The starting design is a 76-residue minibinder that lays its second and third helices against a largely helical surface of a TetR family transcriptional regulator from Bacillales. All structures and binding effects described here are model predictions, and experiments might show something different.

Target sequence: MKQSVKERIIETALDLFQQKGYHGVTIDEIVEKAKTSKGGFYHNFKSKDSLLYEIHDIFISHVLAETKQVYESYDSPILRLYNMLVSFTHVFDVYNRHITVFYDESAYLQDEYKDTIYQKRKEYRKLIERVIDDGKESKHFRSEISTSITTMAIIGLVNWTYKWYKSEGPLSMEEITAYFNDIVLRGIVTEVGLNEAKELQLIRLGENN

Starting binder sequence: MKKLTPKMIKDMKEIAKNFKEIKKALGDKGPSYETILLFGAAIEIYFPGPEDPKEYEKLLEELIKELKKELKKAKQ

Computed backbone of the complex, before any changes:
């Protein structure tokens, strides 16, 4: 399939931002490497700032959409949380360059764009909190756990992967996901929740006890 | 970058202290799943964390509460 001028600009910018940092990259450099012109650039983006925003928005919008899809596809809090973790790690594997820009270059977003991105991040976080709260209410997750801290823990485990994950490394993304799911579920479930997770074959790793 | 208030800095120091004390109490034992999750929470709160300063500080206080529970368990 043909790559549009807009797509070529985004792909080129992702590579350059990772290589040189946001401020080290010029529009002239982007258009040269994307094999387009300043006219082609400004047809698609108002500025380098709006290009940075679009890169952020692509990532967080996809993450949010996947999270909503999982929530709607399952009724069980156990299955929701498990499949959200699977979805998160797949998104991070596919959007590796977007993730790097999203976390490393976010300080350079202009204020007019920050609110939109932050609201999408908050919506994503609140959906996970709802899953945790629903599981506490149904007695699948322990009632004494902090919903907000547990949610931040889950997001933190997944997000930090971009700092160290290499496709050529000893662990596949599938294996990493299995470790994350095992740690998270074992850390929060009741005996009822643990039994459900085991019957669904969602817990395969960890200790014999 | 978020401007840290003196209270936020104090609470971040308390968090680090509690993690150190948990490690000391465990000795050669591995951390519980709960302790691993609290470490993940600390990372996400610190980088990038919520933008609202009140929400940020509330999370720091709550993390301290959870860490103190785990420290008590580790000492048993």
């Amino acid at each position: 399939m043909k790559q549009s001028v807009k797509e070529r600009i985004i792909e080129t910018a992702l590579d350059l931002f990772q290589q040189k940092g946001y401020h080290g990259v010029t529009i002239d450099e982007i258009v040269e490497k994307a094999k387009t012109s300043k006219g082609g650039f400004y047809h698609n983006f108002k500025s380098k700032d709006s290009l940075l925003y679009e890169i952020h928005d692509i990532f967080i919008s996809h993450v949010l959409a996947e999270t909503k899809q999982v929530y709607e596809s399952y009724d069980s809090p156990i299955l929701r949380l498990y499949n959200m973790l699977v979805s998160f790690t797949h998104v991070f594997d596919v959007y590796n360059r977007h993730i790097t820009v999203f976390y490393d270059e976010s300080a350079y977003l202009q204020d007019e764009y920050k609110d939109t991105i932050y609201q999408k991040r908050k919506e994503y976080r609140k959906l996970i909190e709802r899953v945790i709260d629903d599981g506490k209410e149904s007695k699948h997750f322990r009632s004494e756990i902090s919903t907000s801290i547990t949610t931040m823990a889950i997001i933190g485990l997944v997000n930090w992967t971009y700092k160290w994950y290499k496709s050529e490394g000893p662990l596949s993304m599938e294996e990493i996901t299995a470790y994350f799911n095992d740690i998270v579920l074992r850390g929060i479930v009741t005996e009822v929740g643990l039994n459900e997770a085991k019957e669904l074959q969602l817990i395969r790793l960890g200790e014999n006890n | 970058m978020k401007k840290l208030t003196p209270k936020m800095i104090k609470d971040m120091k308390e968090i680090a202290k509690n993690f150190k004390e948990i490690k000391k109490a465990l000795g050669d034992k591995g951390p519980s799943y709960e302790t691993i999750l609290l470490f993940g929470a600390a990372i996400e709160i610190y980088f990038p964390g919520p933008e609202d300063p009140k929400e940020y500080e509330k999370l720091l206080e709550e993390l301290i509460k959870e860490l103190k529970k785990e420290l008590k368990k580790a000492k048993q």

In what follows, residues numbered above 100 belong to the target and the rest to the binder. Helix 2 covers a mostly nonpolar stretch that includes Met152, Ala153, Trp160 and Ile183, while helix 3 runs past Ser146 and Ile149. Each candidate is built from the current lead, initially the starting design, and compared with it.

What happens with Glu44Arg + Glu51Gln? Glu44, in helix 2, lies against Met152, Ile155 and Gly156 and hydrogen-bonds to Asn159, while the loop residue Glu51 touches Tyr118. The pair is predicted to be tolerated but brings no gain, so the lead stays. Arg44 keeps Met152 and Ile155 but loses the Asn159 bond and sits near the similarly charged Arg121. Gln51 makes a backbone hydrogen bond with Tyr118, which may help compensate.

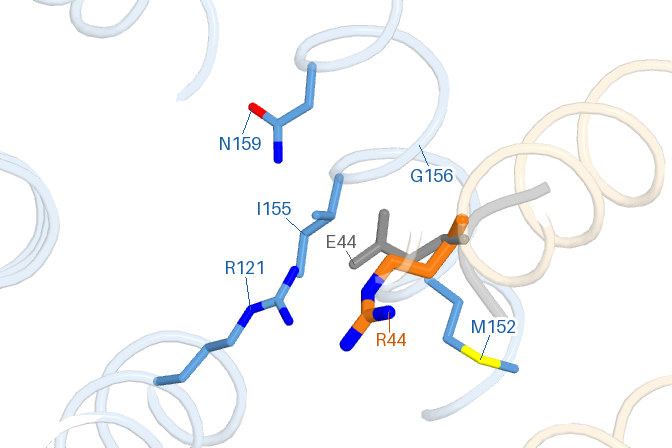
Glu44Arg beside Arg121, Met152 and Asn159, with the old side chain gray, the new one orange and target residues blue. These views use one predicted model apiece and draw its polar contacts as dashes; the text counts only contacts that most of the models share.

How does Leu37Val fare? Leu37, in helix 2, nestles among Ala153, Ile183, Val184 and Gly187. The change is predicted to be severely damaging, and no reliable bound arrangement emerges. Valine is probably too short to fill this hydrophobic hollow, and its branching near the backbone suits a helix less well.

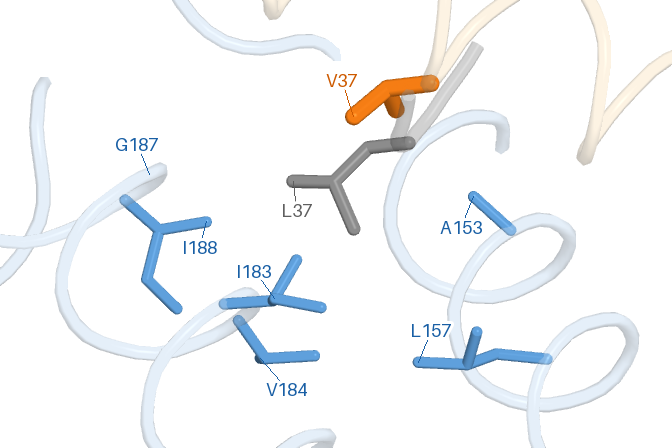
Leu37Val with Ala153, Ile183, Val184 and Gly187.

What about Phe39Met, at a helix 2 position with no consistent target contact? The predicted effect is neutral, and the lead keeps phenylalanine. Methionine makes no lasting contact either, which suggests that little depends on this side chain.

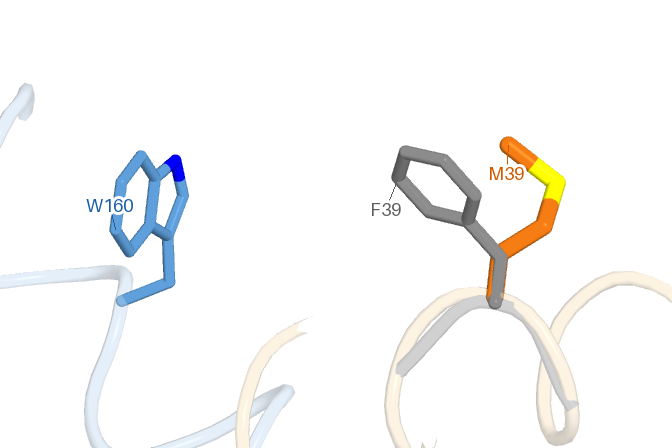
Phe39Met near Trp160.

What does Leu37Glu do to the leucine's seat among Ala153, Ile183 and Val184? It is predicted to impair binding greatly, leaving the binder without a dependable placement. Burying a carboxylate among nonpolar groups is likely costly. Together with the valine result, this suggests that the site needs both reach and hydrophobicity.

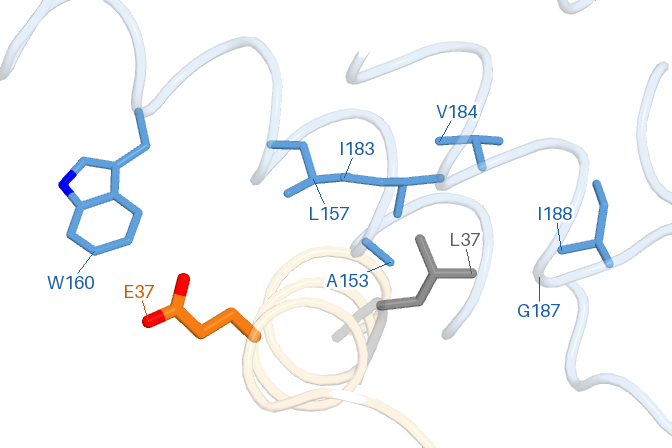
Leu37Glu, laid onto the lead's pose, with Ala153, Ile183 and Val184.

Next, what follows from Ala41Val + Glu62Ile? Ala41, in helix 2, fits against Ile149, Met152 and Ala153. Glu62, in helix 3, hydrogen-bonds to Ser146 and touches Ile149. The predicted effect is strongly negative, with no trustworthy complex to inspect. Valine may crowd a tight spot, and isoleucine cannot make the side-chain hydrogen bond, so either could be responsible.

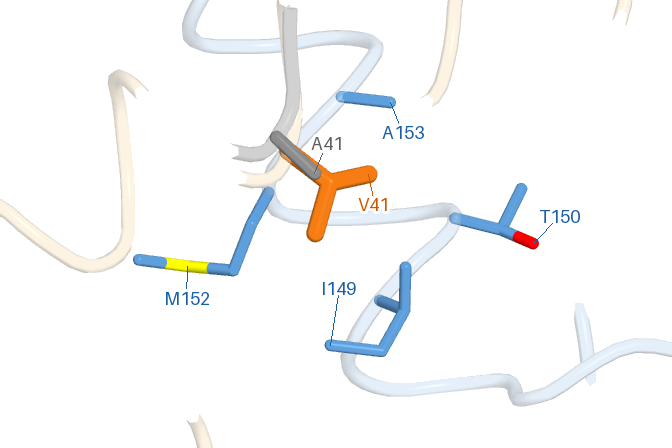
Ala41Val, laid onto the lead's pose, with Ile149, Met152 and Ala153.

How does the binder respond to Gly49Glu + Glu62Leu? Gly49, in a loop, only grazes Arg121, while Glu62 holds its bond to Ser146. This candidate is predicted to impair binding. Glu49 gains a salt bridge with Lys114, but Leu62 retains only Ile149, and the binder's Ala41, Leu63 and Glu66 lose contacts in the same area. Loosening around Ser146 and Ile149 plausibly outweighs the new bridge.

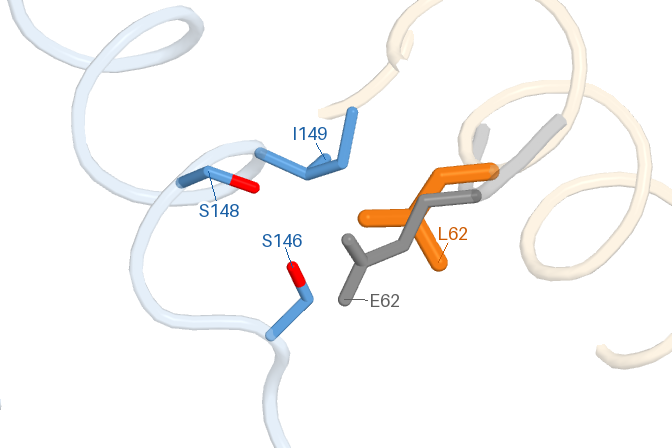
Glu62Leu with Ser146, Ser148 and Ile149.

What difference does Gly40Ala make, where a helix 2 glycine just brushes Met152, Ala153 and Gly156? The change is predicted to improve binding, and this candidate becomes the current lead. Ala40 packs against Ala153 and Leu157, and the binder's Lys69 gains a hydrogen bond to the Glu144 backbone. The added methyl probably fills a small gap, and alanine also favors a helix more than glycine does.

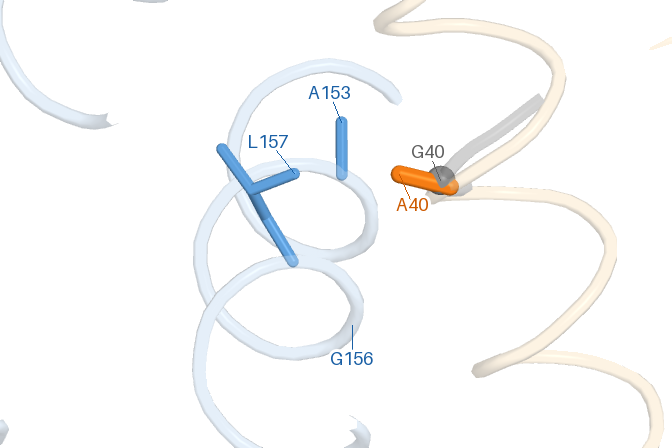
Gly40Ala with Ala153, Gly156 and Leu157.

What comes of Pro48Asn, which replaces a proline resting on Tyr103 at the end of helix 2? It is predicted to be highly damaging, and the binder finds no convincing position. Losing the ring's packing and rigidity may matter in this design, though there are no reliable contacts to confirm it.

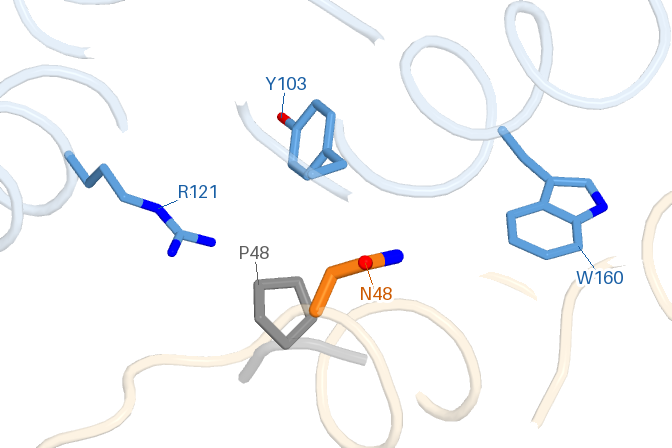
Pro48Asn with Tyr103, Arg121 and Trp160.

How does Glu55Asn + Leu59Phe affect helix 3? Glu55 forms a salt bridge with Arg125, and Leu59 leans on Ser148 and Met152. The predicted effect is large and negative. Asn55 hardly reaches Arg125, which pairs with the binder's Glu51 instead. Phe59 keeps the leucine's partners, but Ala41 loses Ile149 and Lys69 loses Glu144. The bulkier ring may shift the helices, although the changes cannot be judged separately.

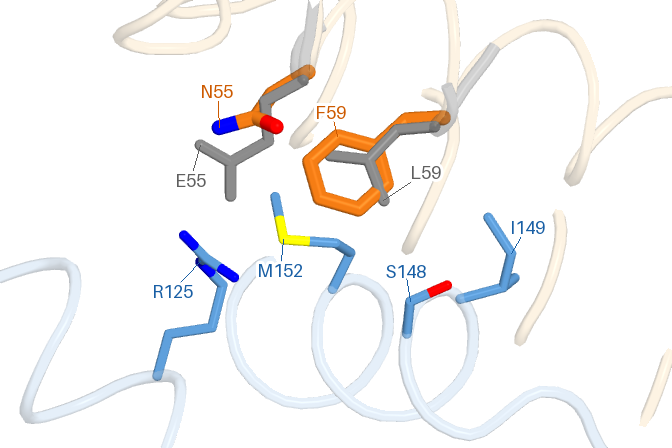
Glu55Asn + Leu59Phe with Arg125, Ser148 and Met152.

And Tyr33Trp + Glu62Ile? Tyr33, in helix 2, lies on Ile183 and Arg186, and Glu62 is bonded to Ser146. Together the changes are predicted to impair binding sharply. Trp33 adds Gly187 to its contacts, but Ile62 gives up Ser146, and Leu63, Glu66 and Lys69 also lose their partners. Every candidate with a nonpolar residue at 62 has fallen behind, hinting that the polar contact matters, though each carried a second change.

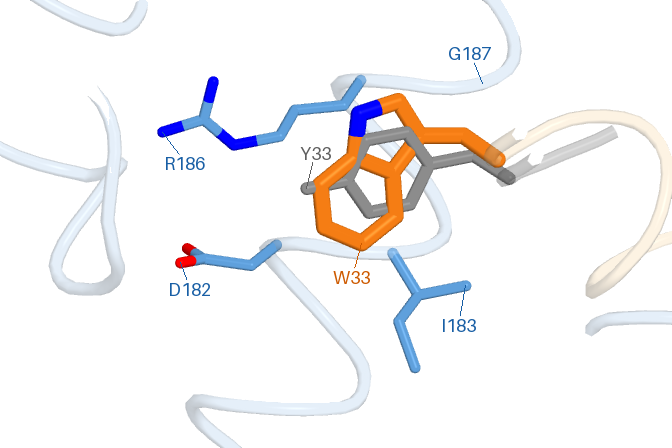
Tyr33Trp with Ile183, Arg186 and Gly187.

What is the result of Ile45Val + Glu66Met? Ile45, in helix 2, touches Met152, while Glu66, in helix 3, lies along Ser146 and Ile149. The pair is predicted to be damaging. Val45 still meets Met152, but Met66 only skims Glu144 and Ser146, and the Lys69 bond disappears. Methionine may be a poor match for this polar loop, and the smaller valine could also contribute.

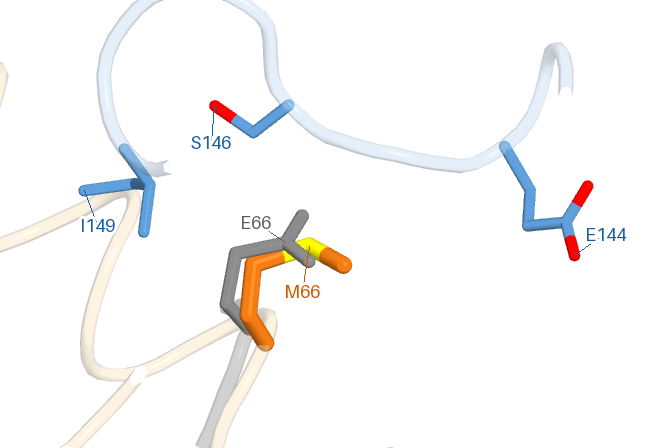
Glu66Met with Glu144, Ser146 and Ile149.

Where does Ile43Trp + Pro48Asn take the design? Both sit in helix 2, with Ile43 against Trp160 and Pro48 against Tyr103. The combination is predicted to be advantageous and becomes the current lead. Trp43 spans Trp160 and Lys163, Asn48 makes a backbone hydrogen bond with Arg121, and the binder's Pro50 and Glu55 pick up Tyr118 and Lys122. Since Pro48Asn alone fared badly on the same lead, tryptophan makes the difference, perhaps by anchoring this end of the helix with its broad ring. Whether asparagine helps beside it remains unknown.

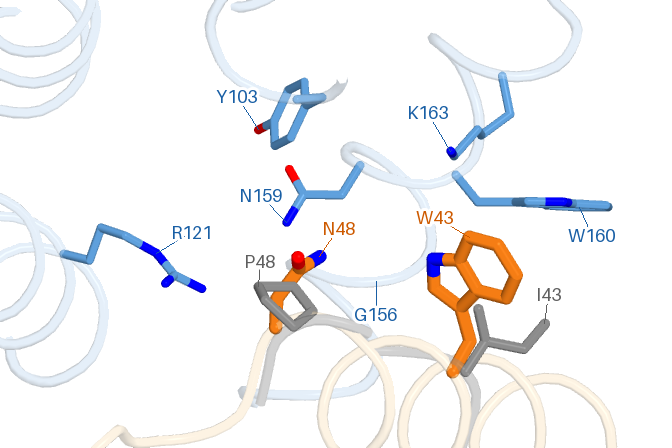
Ile43Trp + Pro48Asn with Tyr103, Arg121, Trp160 and Lys163.

What should we expect from Ile45Ala + Asn48Phe, given that Ile45 rests on Met152 and Asn48 bonds with Arg121? The predicted effect is heavily negative. Phe48 keeps the backbone bond and packs against Tyr103 and Arg121, but Ala45 scarcely reaches Met152, and Glu66 loses Ser146. Thinner coverage of Met152 is a plausible cause, consistent with the Val45 candidate, though neither isolates position 45.

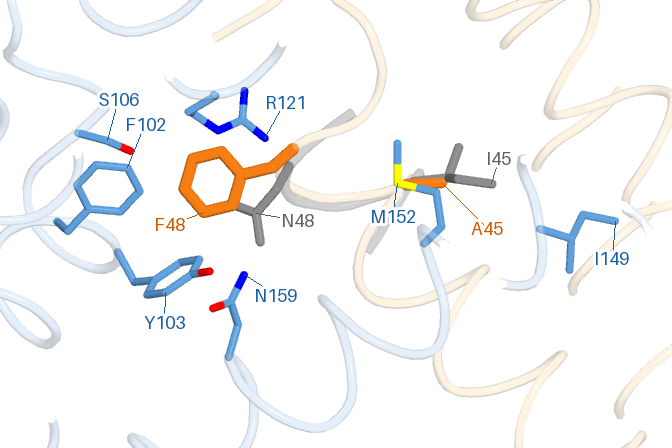
Ile45Ala + Asn48Phe with Tyr103, Arg121 and Met152.

How about Glu44Thr + Glu66Thr? In the current lead, Glu44 forms a salt bridge with Arg121 alongside its Asn159 bond and its packing, and Glu66 touches Ser146 and Ile149. This candidate is predicted to be very damaging. Thr44 hydrogen-bonds to the backbone of Met152 and Gly156 but loses Arg121 and Asn159. Thr66 makes only glancing contact, and Trp43 slips off Lys163. Since the candidate with Arg44 held level, length at 44 may matter more than charge, though Thr66 could share the blame.

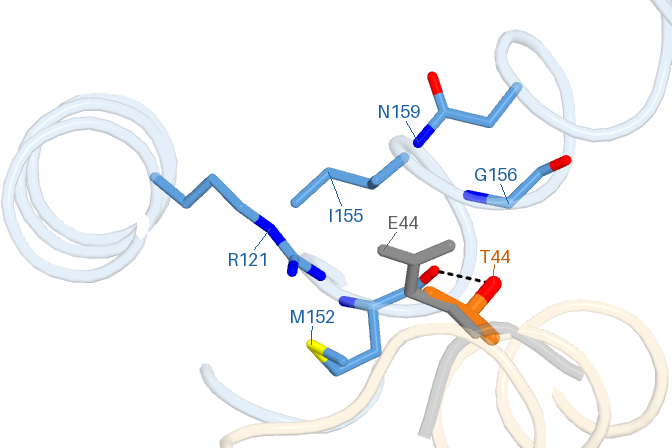
Glu44Thr with Arg121, Met152, Gly156 and Asn159.

What does Gly30Pro + Glu34Tyr bring? Gly30 sits in a loop without regular target contact, and Glu34, in helix 2, forms a salt bridge with Arg142. The predicted effect is positive, and both changes enter the current lead. Tyr34 trades the bridge for packing on Ile145 and a hydrogen bond to the Ser146 backbone, and Lys69 regains Glu144. Tyrosine seems suited to a loop offering both nonpolar surface and backbone partners. Pro30 makes no steady contact but might stiffen the binder's loop, so the credit cannot be divided.

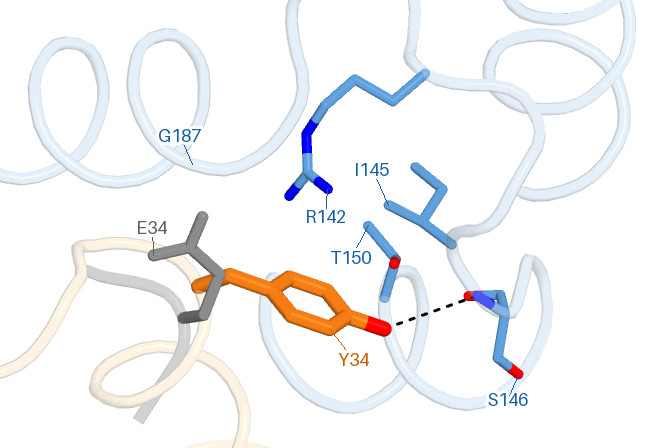
Glu34Tyr with Arg142, Ile145 and Ser146.

What happens with Glu66Ser, now that Glu66 touches Ser146 and hydrogen-bonds to its backbone? It is predicted to be tolerated, without displacing the lead. Ser66 only brushes Ser146 and Ile149, and both Glu62 and Tyr34 lose their bonds to Ser146. Tyr34 instead bonds to Thr150 and packs against Ile188, which may offset those losses.

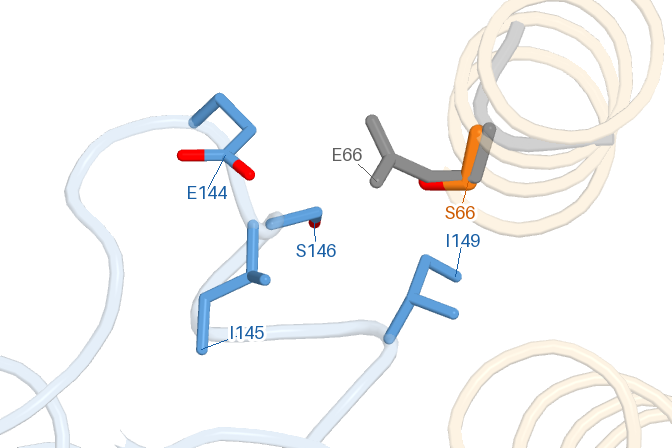
Glu66Ser with Glu144, Ser146 and Ile149.

The best design overall carries Gly30Pro + Glu34Tyr + Gly40Ala + Ile43Trp + Pro48Asn. It has a confidently modelled interface and is predicted to bind far better than the starting design.

Final binder sequence: MKKLTPKMIKDMKEIAKNFKEIKKALGDKPPSYYTILLFAAAWEIYFNGPEDPKEYEKLLEELIKELKKELKKAKQ

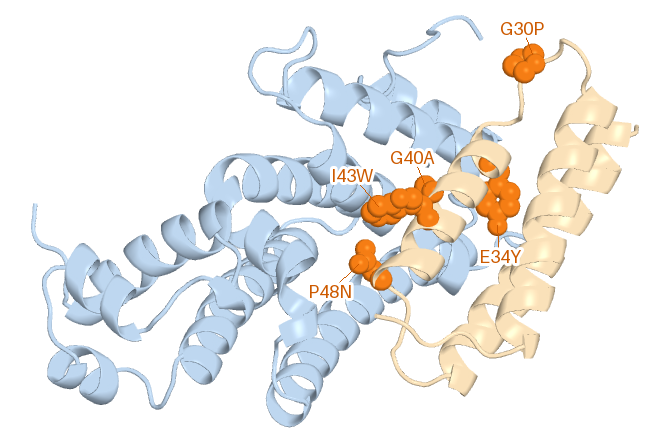
The whole final complex, with the target pale blue, the binder pale orange and side chains that differ from the start as orange spheres.

For this target, the predictions favor a closely fitted, mostly hydrophobic face on helix 2. They most clearly favor leucine at 37, among Ala153, Ile183 and Val184, and alanine over glycine at 40, against Ala153 and Leu157. They also favor tryptophan at 43 over Trp160 and Lys163, and accept asparagine at 48 only in its company. Paired changes suggest, less firmly, a small residue at 41, isoleucine at 45 and leucine at 59 around Met152, and a long polar side chain at 44. Toward the target's loop, the favored design has tyrosine at 34, accompanied by Pro30, and glutamate at 62 to bond with Ser146. Position 39 accepts methionine, and 66 accepts serine in the final design. The predictions argue against shortening or charging residue 37 and, more tentatively, against shrinking 44 or 45, enlarging 41 or 59, or making 62 nonpolar.